The surface this binder covers is a patch of strands, loops and short stretches of helix on a 2'-5' RNA ligase from Hymenobacter. The binder is a 76-residue minibinder with three helices and a long opening loop. However plausible they look, all the structures and binding effects below are computed, not measured.

Target sequence, possibly a single domain: MKYFLAVVPPIELAMQIELFRAQWGQPTLPAHITVKAPNSLSDENLWLPAVQSFCQDATPIAVQLDGIGHFSSTVVYWRVESAGLVALHQSLLAIINPPEPERIAYFEGSAYVPHLTLAHLSNGTTTTTLSTVYEQATQHWLHPVDFIAQTLRVFRSSGPNQTYEMYMDLPLSGKSSSF

Starting binder: GEIIFIAIPDSNNEKINGLLGFAAAVDMAGKNEAFKEFLKSQIPFMKDLLEELKDEEPNFVEQFTPVLKELEEKLK

The predicted pose of the binder on its target:
Amino acid sequence: MKYFLAVVPPIELAMQIELFRAQWGQPTLPAHITVKAPNSLSDENLWLPAVQSFCQDATPIAVQLDGIGHFSSTVVYWRVESAGLVALHQSLLAIINPPEPERIAYFEGSAYVPHLTLAHLSNGTTTTTLSTVYEQATQHWLHPVDFIAQTLRVFRSSGPNQTYEMYMDLPLSGKSSSF
Amino acid sequence: GEIIFIAIPDSNNEKINGLLGFAAAVDMAGKNEAFKEFLKSQIPFMKDLLEELKDEEPNFVEQFTPVLKELEEKLK
């Protein structure tokens, strides 16, 4: 089993993003912002209870989508500004405690950059097409878009190259009623 | 800091995700020489991933091969 942890836009914004993305091919994953990459998550019994308990004490997270960026000539993304997502990422690292070589290889910790991928280099897509996506996305989303993330979504796949699907939502439900 | 990490997945294909993540990391390495040396050490592994994808993702391999050459030059 393979997992990753993400937040997702609210349904209406997610639909707008999917309509845009569909112009450039069939997306393989729903719109999301990754908070924890799959490394050190293969055995859900080792992390899921602790992550779920943490989420019960976490408040909903403000997210701003503002401006379009690219990583090299291979990914076009909507820039994410969210101190809350950066803090959530750091808290998940403290719970999961991946080895340092994995943190480096998966770009975790102080260099974590939340982003919402709009298009990437894939079968049938060219670097020229990605330049067009960048230009069109920039014209389409001229102004910041804000939302509140109320859940941490667990995505699960049965193995390499198998489809990731929504497995569960962990509410960011604020304070626990611990005494 | 100056080091920017990209948390992937952007696709269901783990090898594609690794290659996309590598490209993003090289693009963002800036002047961090220790991180650039780490990325340079990963080049043989990235080439192996492309070879493994050759039959299942031929268009991705065709498009990414020149990108990997450019990234390798950036790391020199």

Each round mutates the incumbent, the best design so far, and is judged against it. All mutations are in the binder.

## Round 1: I8L

Q: Loop residue I8 grazes target A37 and H115. With I8L, would the modelled binder hold on more firmly?

A: No, about as firmly. Leucine packs against target F71 and H115, but binder F38 loses target I104, so gain and loss may cancel. The starting design stays.

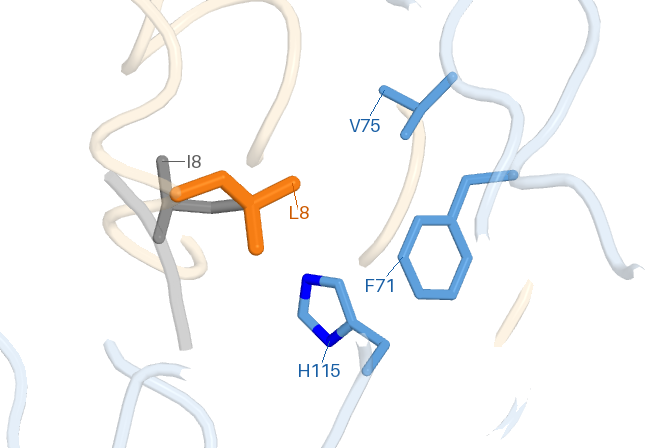
I8L beside target F71, V75 and H115, with the old side chain gray, the new one orange and target residues blue. Here and below, any dashes link polar atoms that lie close in one sampled model; the discussion ignores those that don't recur across predictions.

## Round 2: N12L and E57A

Q: In the binder's loops, N12 hydrogen-bonds to the backbone of target T28 and Y164 and rests on T163, while E57 brushes target N123. Do N12L and E57A reduce predicted binding?

A: No, they increase it, and both enter the incumbent. L12 keeps only target T163, A57 settles against N123, and binder D27 gains a hydrogen bond to target S72. Alanine may fit more easily than glutamate, but neither mutation can be credited separately.

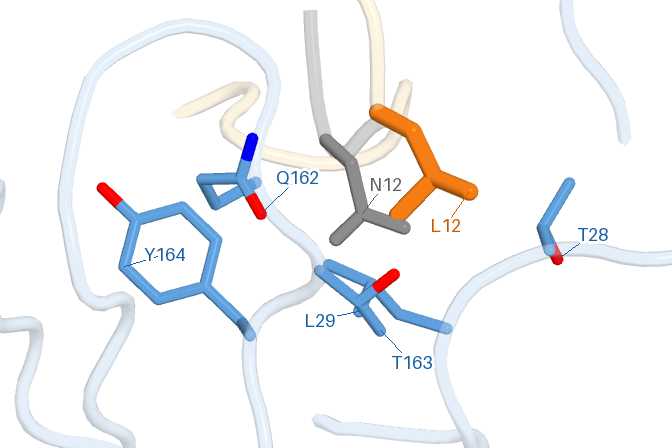
N12L near target T28, T163 and Y164.

## Round 3: K15E and A57F

Q: K15, in helix 1, has no lasting target contact, and A57 lies against target N123. Do K15E and A57F make a better predicted binder?

A: No, a poorer one. E15 finds no partner and F57 still meets target N123. The contacts do not tell us whether reversed charge or added bulk is responsible.

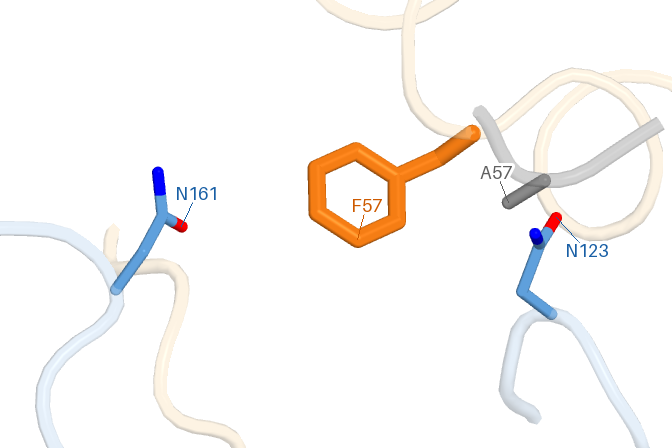
A57F near target N123 and N161.

## Round 4: M28Y

Q: M28, in helix 1, packs against target F71. Would M28Y give a firmer predicted hold?

A: No, a far weaker one. Tyrosine meets target V113 instead, while binder L12 loses target T163 and binder D27 stops packing on target S72. A rigid ring probably cannot follow this hydrophobic surface as flexible methionine does.

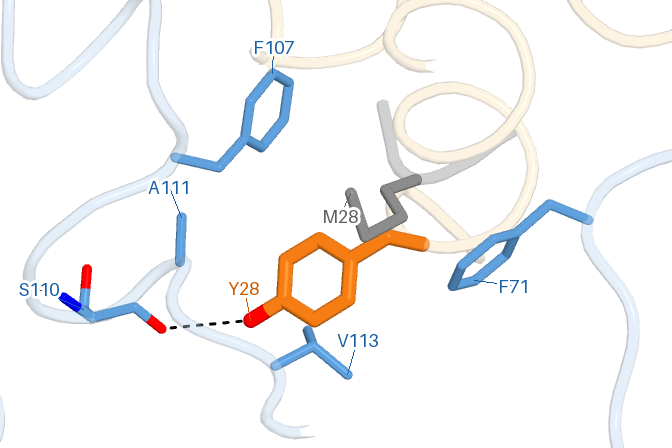
M28Y among target F71, F107 and V113.

## Round 5: A25W

Q: A25, also in helix 1, sits against target F107. Does A25W reduce predicted binding?

A: Yes, it does. Tryptophan reaches target I104 as well as F107, but the binder shifts and its L12 leaves target T163. The bulk likely props the helix out of position.

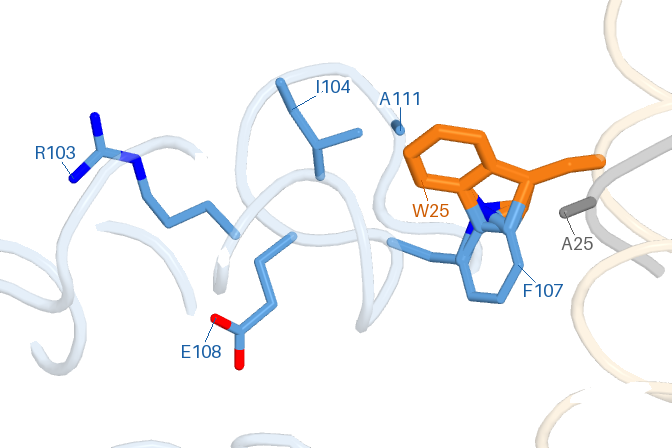
A25W near target I104 and F107.

## Round 6: F35Y and Q63M

Q: F35, in helix 2, skims target I104 and F107. Q63, in helix 3, packs against target L121 and T126 and hydrogen-bonds to the T127 backbone. Is the F35Y, Q63M version predicted to be the better binder?

A: No, it is far poorer. Y35 contacts target F107 and A111, while M63 keeps only L121. The binder moves, and its L12, N59 and F64 lose packing contacts. Methionine cannot replace glutamine's hydrogen bond, a plausible cost, though the tyrosine may also contribute.

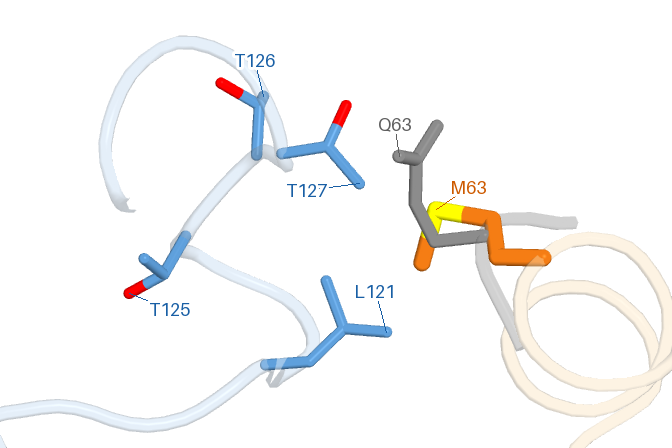
Q63M near target L121, T126 and T127.

## Round 7: F5Y and A24Y

Q: Loop residue F5 rests on target Y106, and A24, in helix 1, on target F71. With F5Y and A24Y, would the modelled grip be firmer?

A: No, less firm. Y5 only grazes target A105 and Y106, and Y24 trades F71 for Y77 and H115. The binder shifts, separating its D27 from target S72. Crowding at position 24 is a possible cause.

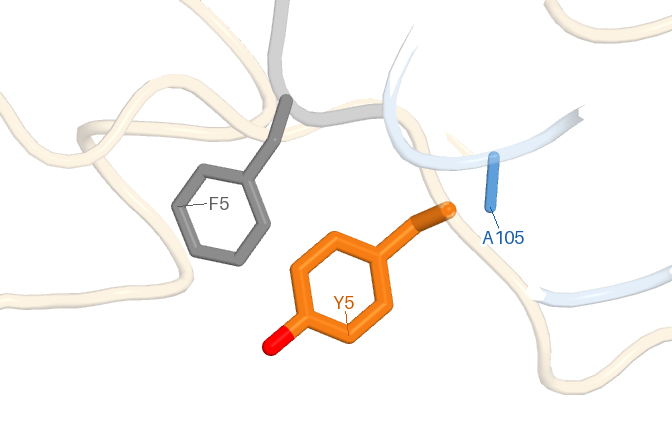
F5Y near target A105, with the designs superimposed.

## Round 8: L12D and E14D

Q: L12 touches target T163, and E14, in helix 1, forms a salt bridge with target K2. Do L12D and E14D reduce predicted binding?

A: No, binding holds, and the incumbent stays. D12 packs against target T28, Q162 and T163 and hydrogen-bonds to the Y164 backbone. D14 keeps the salt bridge and adds a backbone hydrogen bond to target N161, while binder D27 loses its bond to the target S72 side chain. Position 12 apparently need not be hydrophobic.

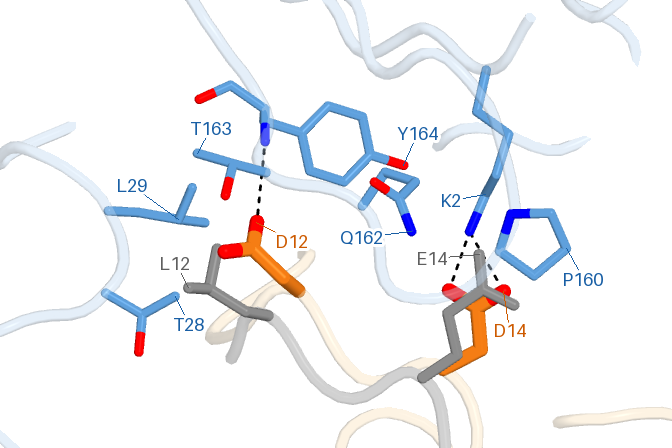
L12D and E14D near target K2, T28, T163 and Y164.

## Round 9: E56D and F60Y

Q: E56, ending helix 2, brushes target N123. F60, in helix 3, lies against target L121, S122 and N123, with a backbone hydrogen bond to N123. Do E56D and F60Y make a better predicted binder?

A: No, a far poorer one, with no reliable binding arrangement to inspect. The added hydroxyl may not fit against this target loop, but the shortened acid could matter too.

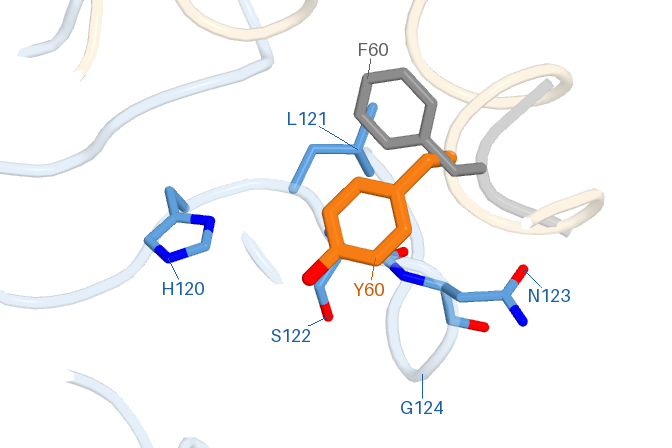
F60Y overlaid near target L121, S122 and N123.

## Round 10: A24I and M28W

Q: A24 and M28 both pack against target F71. Would A24I with M28W strengthen the predicted hold?

A: No, it weakens greatly. I24 moves to target V75 and W28 to V113. The displaced binder gains contacts, including a salt bridge from its D10 to target K2, but loses others at target S72, V75 and T163. As in round 4, a ring at position 28 seems to spoil the fit around target F71.

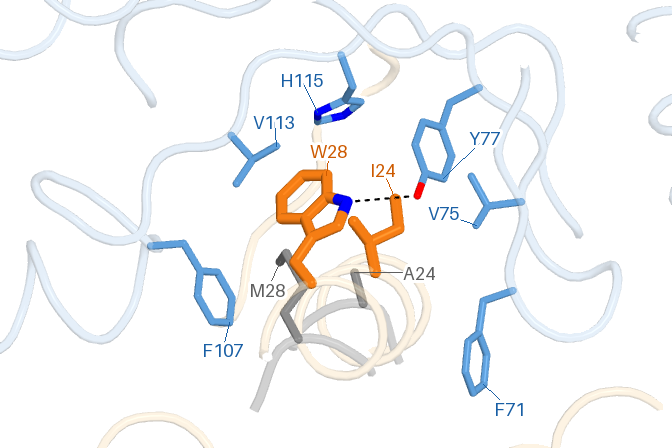
A24I and M28W near target F71, V75 and V113.

## Round 11: F64M

Q: F64, in helix 3, covers target T74 and L121. Does F64M reduce predicted binding?

A: No, it is about unchanged, and F64 stays. Methionine covers the same residues, although binder L20 loses target V75 and binder D27 a hydrogen bond to target S72. Hydrophobic bulk seems sufficient here without a ring.

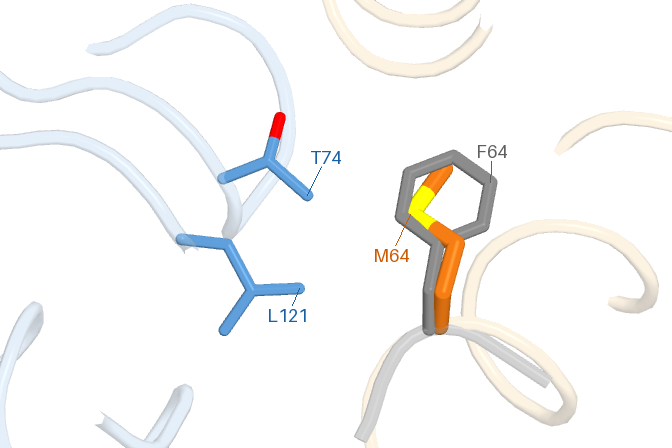
F64M beside target T74 and L121.

## Round 12: F60H

Q: F60 lies along target L121, S122 and N123. Is the F60H version a better predicted binder?

A: No, it is far poorer, and the binder has no dependable placement. This lone mutation shows how sensitive the position is. Together with round 9, it suggests a need for a wholly nonpolar ring.

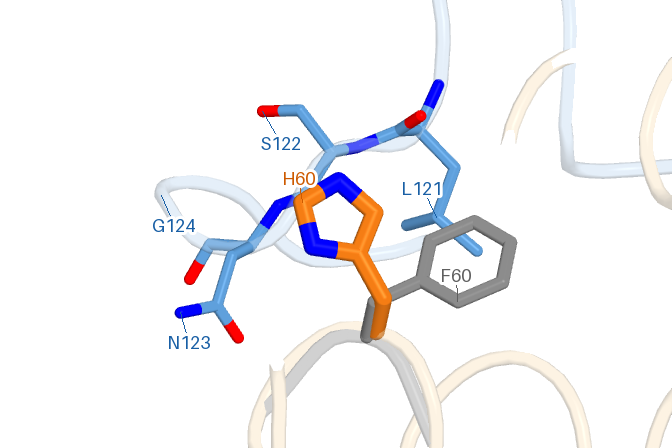
F60H overlaid near target L121, S122 and N123.

## Round 13: D27L and E56F

Q: D27, in helix 1, packs against target F71 and S72 and hydrogen-bonds to the backbone and side chain of S72. E56 grazes target N123. With D27L and E56F, would the modelled binder hold more firmly?

A: No, far less firmly, and its position becomes uncertain. Leucine cannot make aspartate's hydrogen bonds, a likely cost. However, position 56 also changes in round 9, so it remains a suspect.

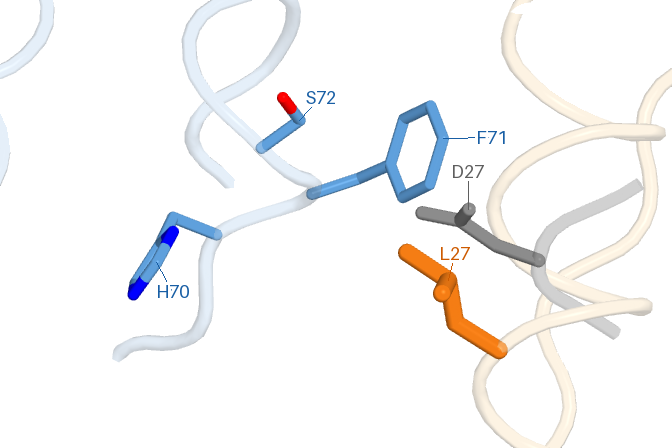
D27L near target H70, F71 and S72.

## Round 14: I6T and D10L

Q: In the opening loop, I6 packs against target F107. D10 touches and hydrogen-bonds to target T117, and its backbone bonds to target H120. Do I6T and D10L reduce predicted binding?

A: Yes, they do. Neither new residue keeps a steady contact. The binder shifts, its S11 bonding to the target P160 backbone while its L12 and D27 lose packing. Removing either the hydrophobic contact or the polar anchor could loosen the loop.

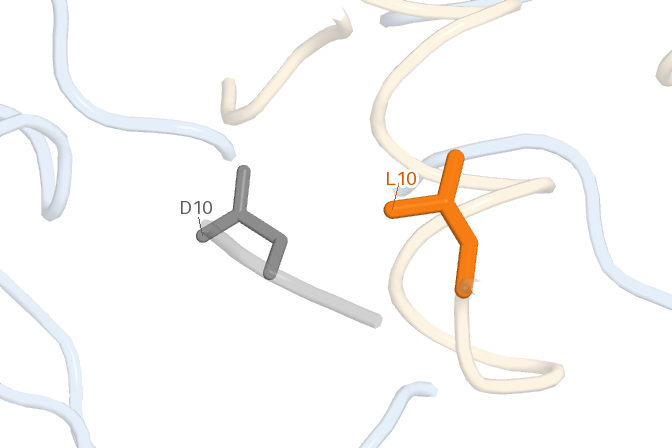
D10L with the designs superimposed and no target residue close enough to draw.

## Round 15: N13S and A25L

Q: Loop residue N13 lightly touches target N161, and A25 rests on target F107. Do N13S and A25L make a better predicted binder?

A: No, a poorer one. S13 has no stable partner. L25 keeps target F107, but the binder shifts and its L12 loses target T163. The echo of A25W suggests too much bulk at position 25.

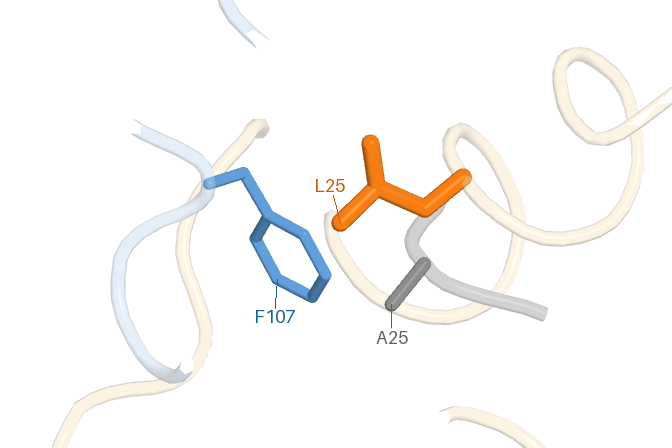
A25L beside target F107.

## Round 16: D10E and E14P

Q: D10 bonds to target T117 and H120, and E14 pairs with target K2. Would D10E with E14P firm up the predicted hold?

A: No, it stays about level, and neither is kept. E10 retains the T117 hydrogen bond, packs against target H120 and makes a backbone bond to target T28. P14 has no steady contact, so the salt bridge appears dispensable, unless E10 compensates.

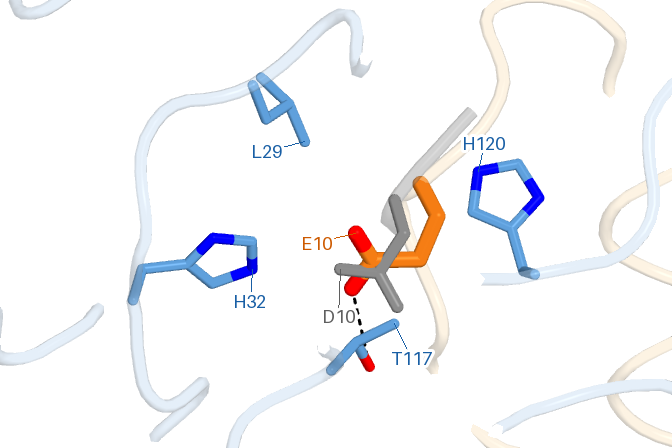
D10E near target H32, T117 and H120.

## Round 17: F5Y and L12D

Q: F5 rests on target Y106 and L12 on target T163. Do F5Y and L12D reduce predicted binding?

A: No, binding holds, leaving the incumbent in place. Y5 skims target A105 and Y106, while D12 meets Q162 and T163 and bonds to the Y164 backbone. Binder D27 again loses a hydrogen bond to target S72. Tolerance of F5Y here points to A24Y as the likelier problem in round 7.

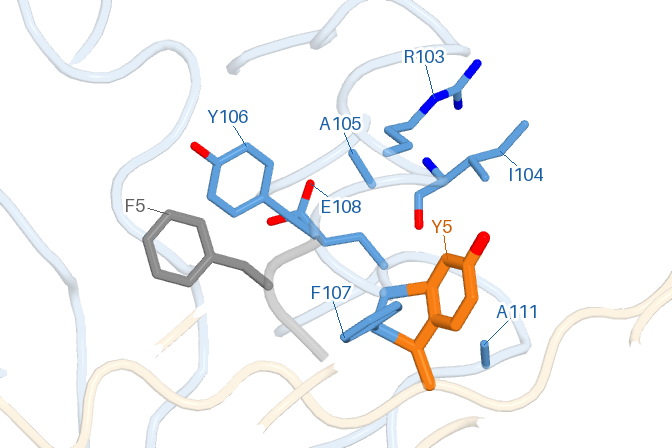
F5Y near target A105, Y106 and F107, with the designs superimposed.

## Round 18: E2A

Q: E2, near the binder's N terminus, has no lasting target contact. Is the E2A version a better predicted binder?

A: Yes, and it becomes the incumbent. Alanine has no steady partner either, so the contacts leave the gain unexplained.

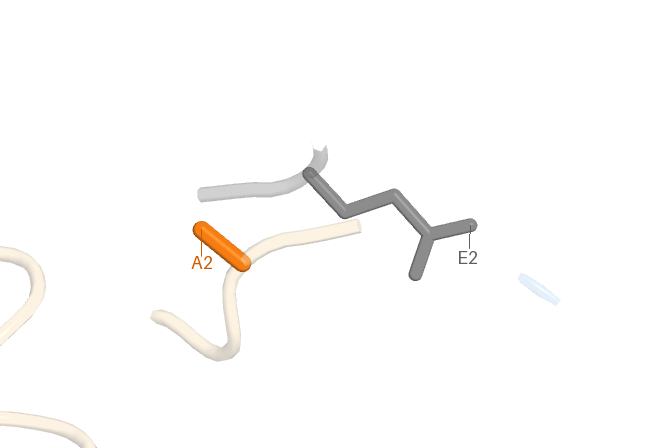
E2A with the designs superimposed and no target residue close enough to draw.

## What the target wants

The best design carries E2A, N12L and E57A. It is predicted to bind far better than the start, with a confidently modelled interface.

Final binder: GAIIFIAIPDSLNEKINGLLGFAAAVDMAGKNEAFKEFLKSQIPFMKDLLEELKDEAPNFVEQFTPVLKELEEKLK

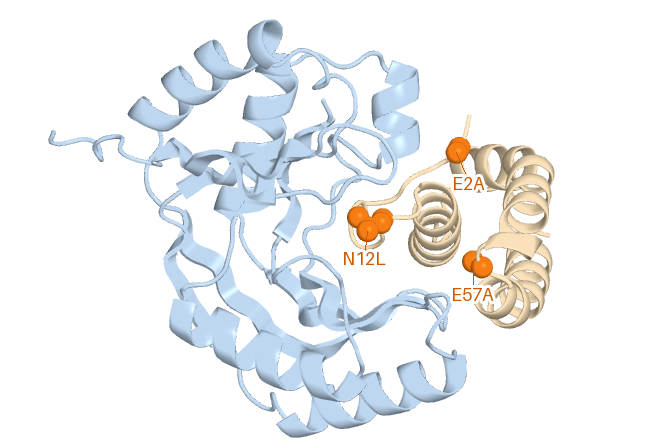
The final complex, with the target pale blue, the binder pale orange and the mutated side chains as orange spheres.

The predictions favor a close fit over the target's hydrophobic F71, F107 and V113, with small alanines at binder positions 24 and 25 and flexible methionine at 28. Along target L121 to N123 they favor phenylalanine at binder position 60, supported by phenylalanine or methionine at 64.

They also favor keeping the binder's polar anchors, though these change only in paired mutations: D27 for target S72, Q63 for the target T127 backbone, and an acid at position 10 for target T117. Binder positions 12 and 14 look more permissive, and the preferred design has alanine at 2 and 57.

The changes to avoid, on these predictions, are extra bulk at binder positions 24 and 25, aromatic rings at 28, polar rings at 60 and hydrophobic replacements for the polar anchors. New contacts seem to help little when they push the rest of the binder out of place.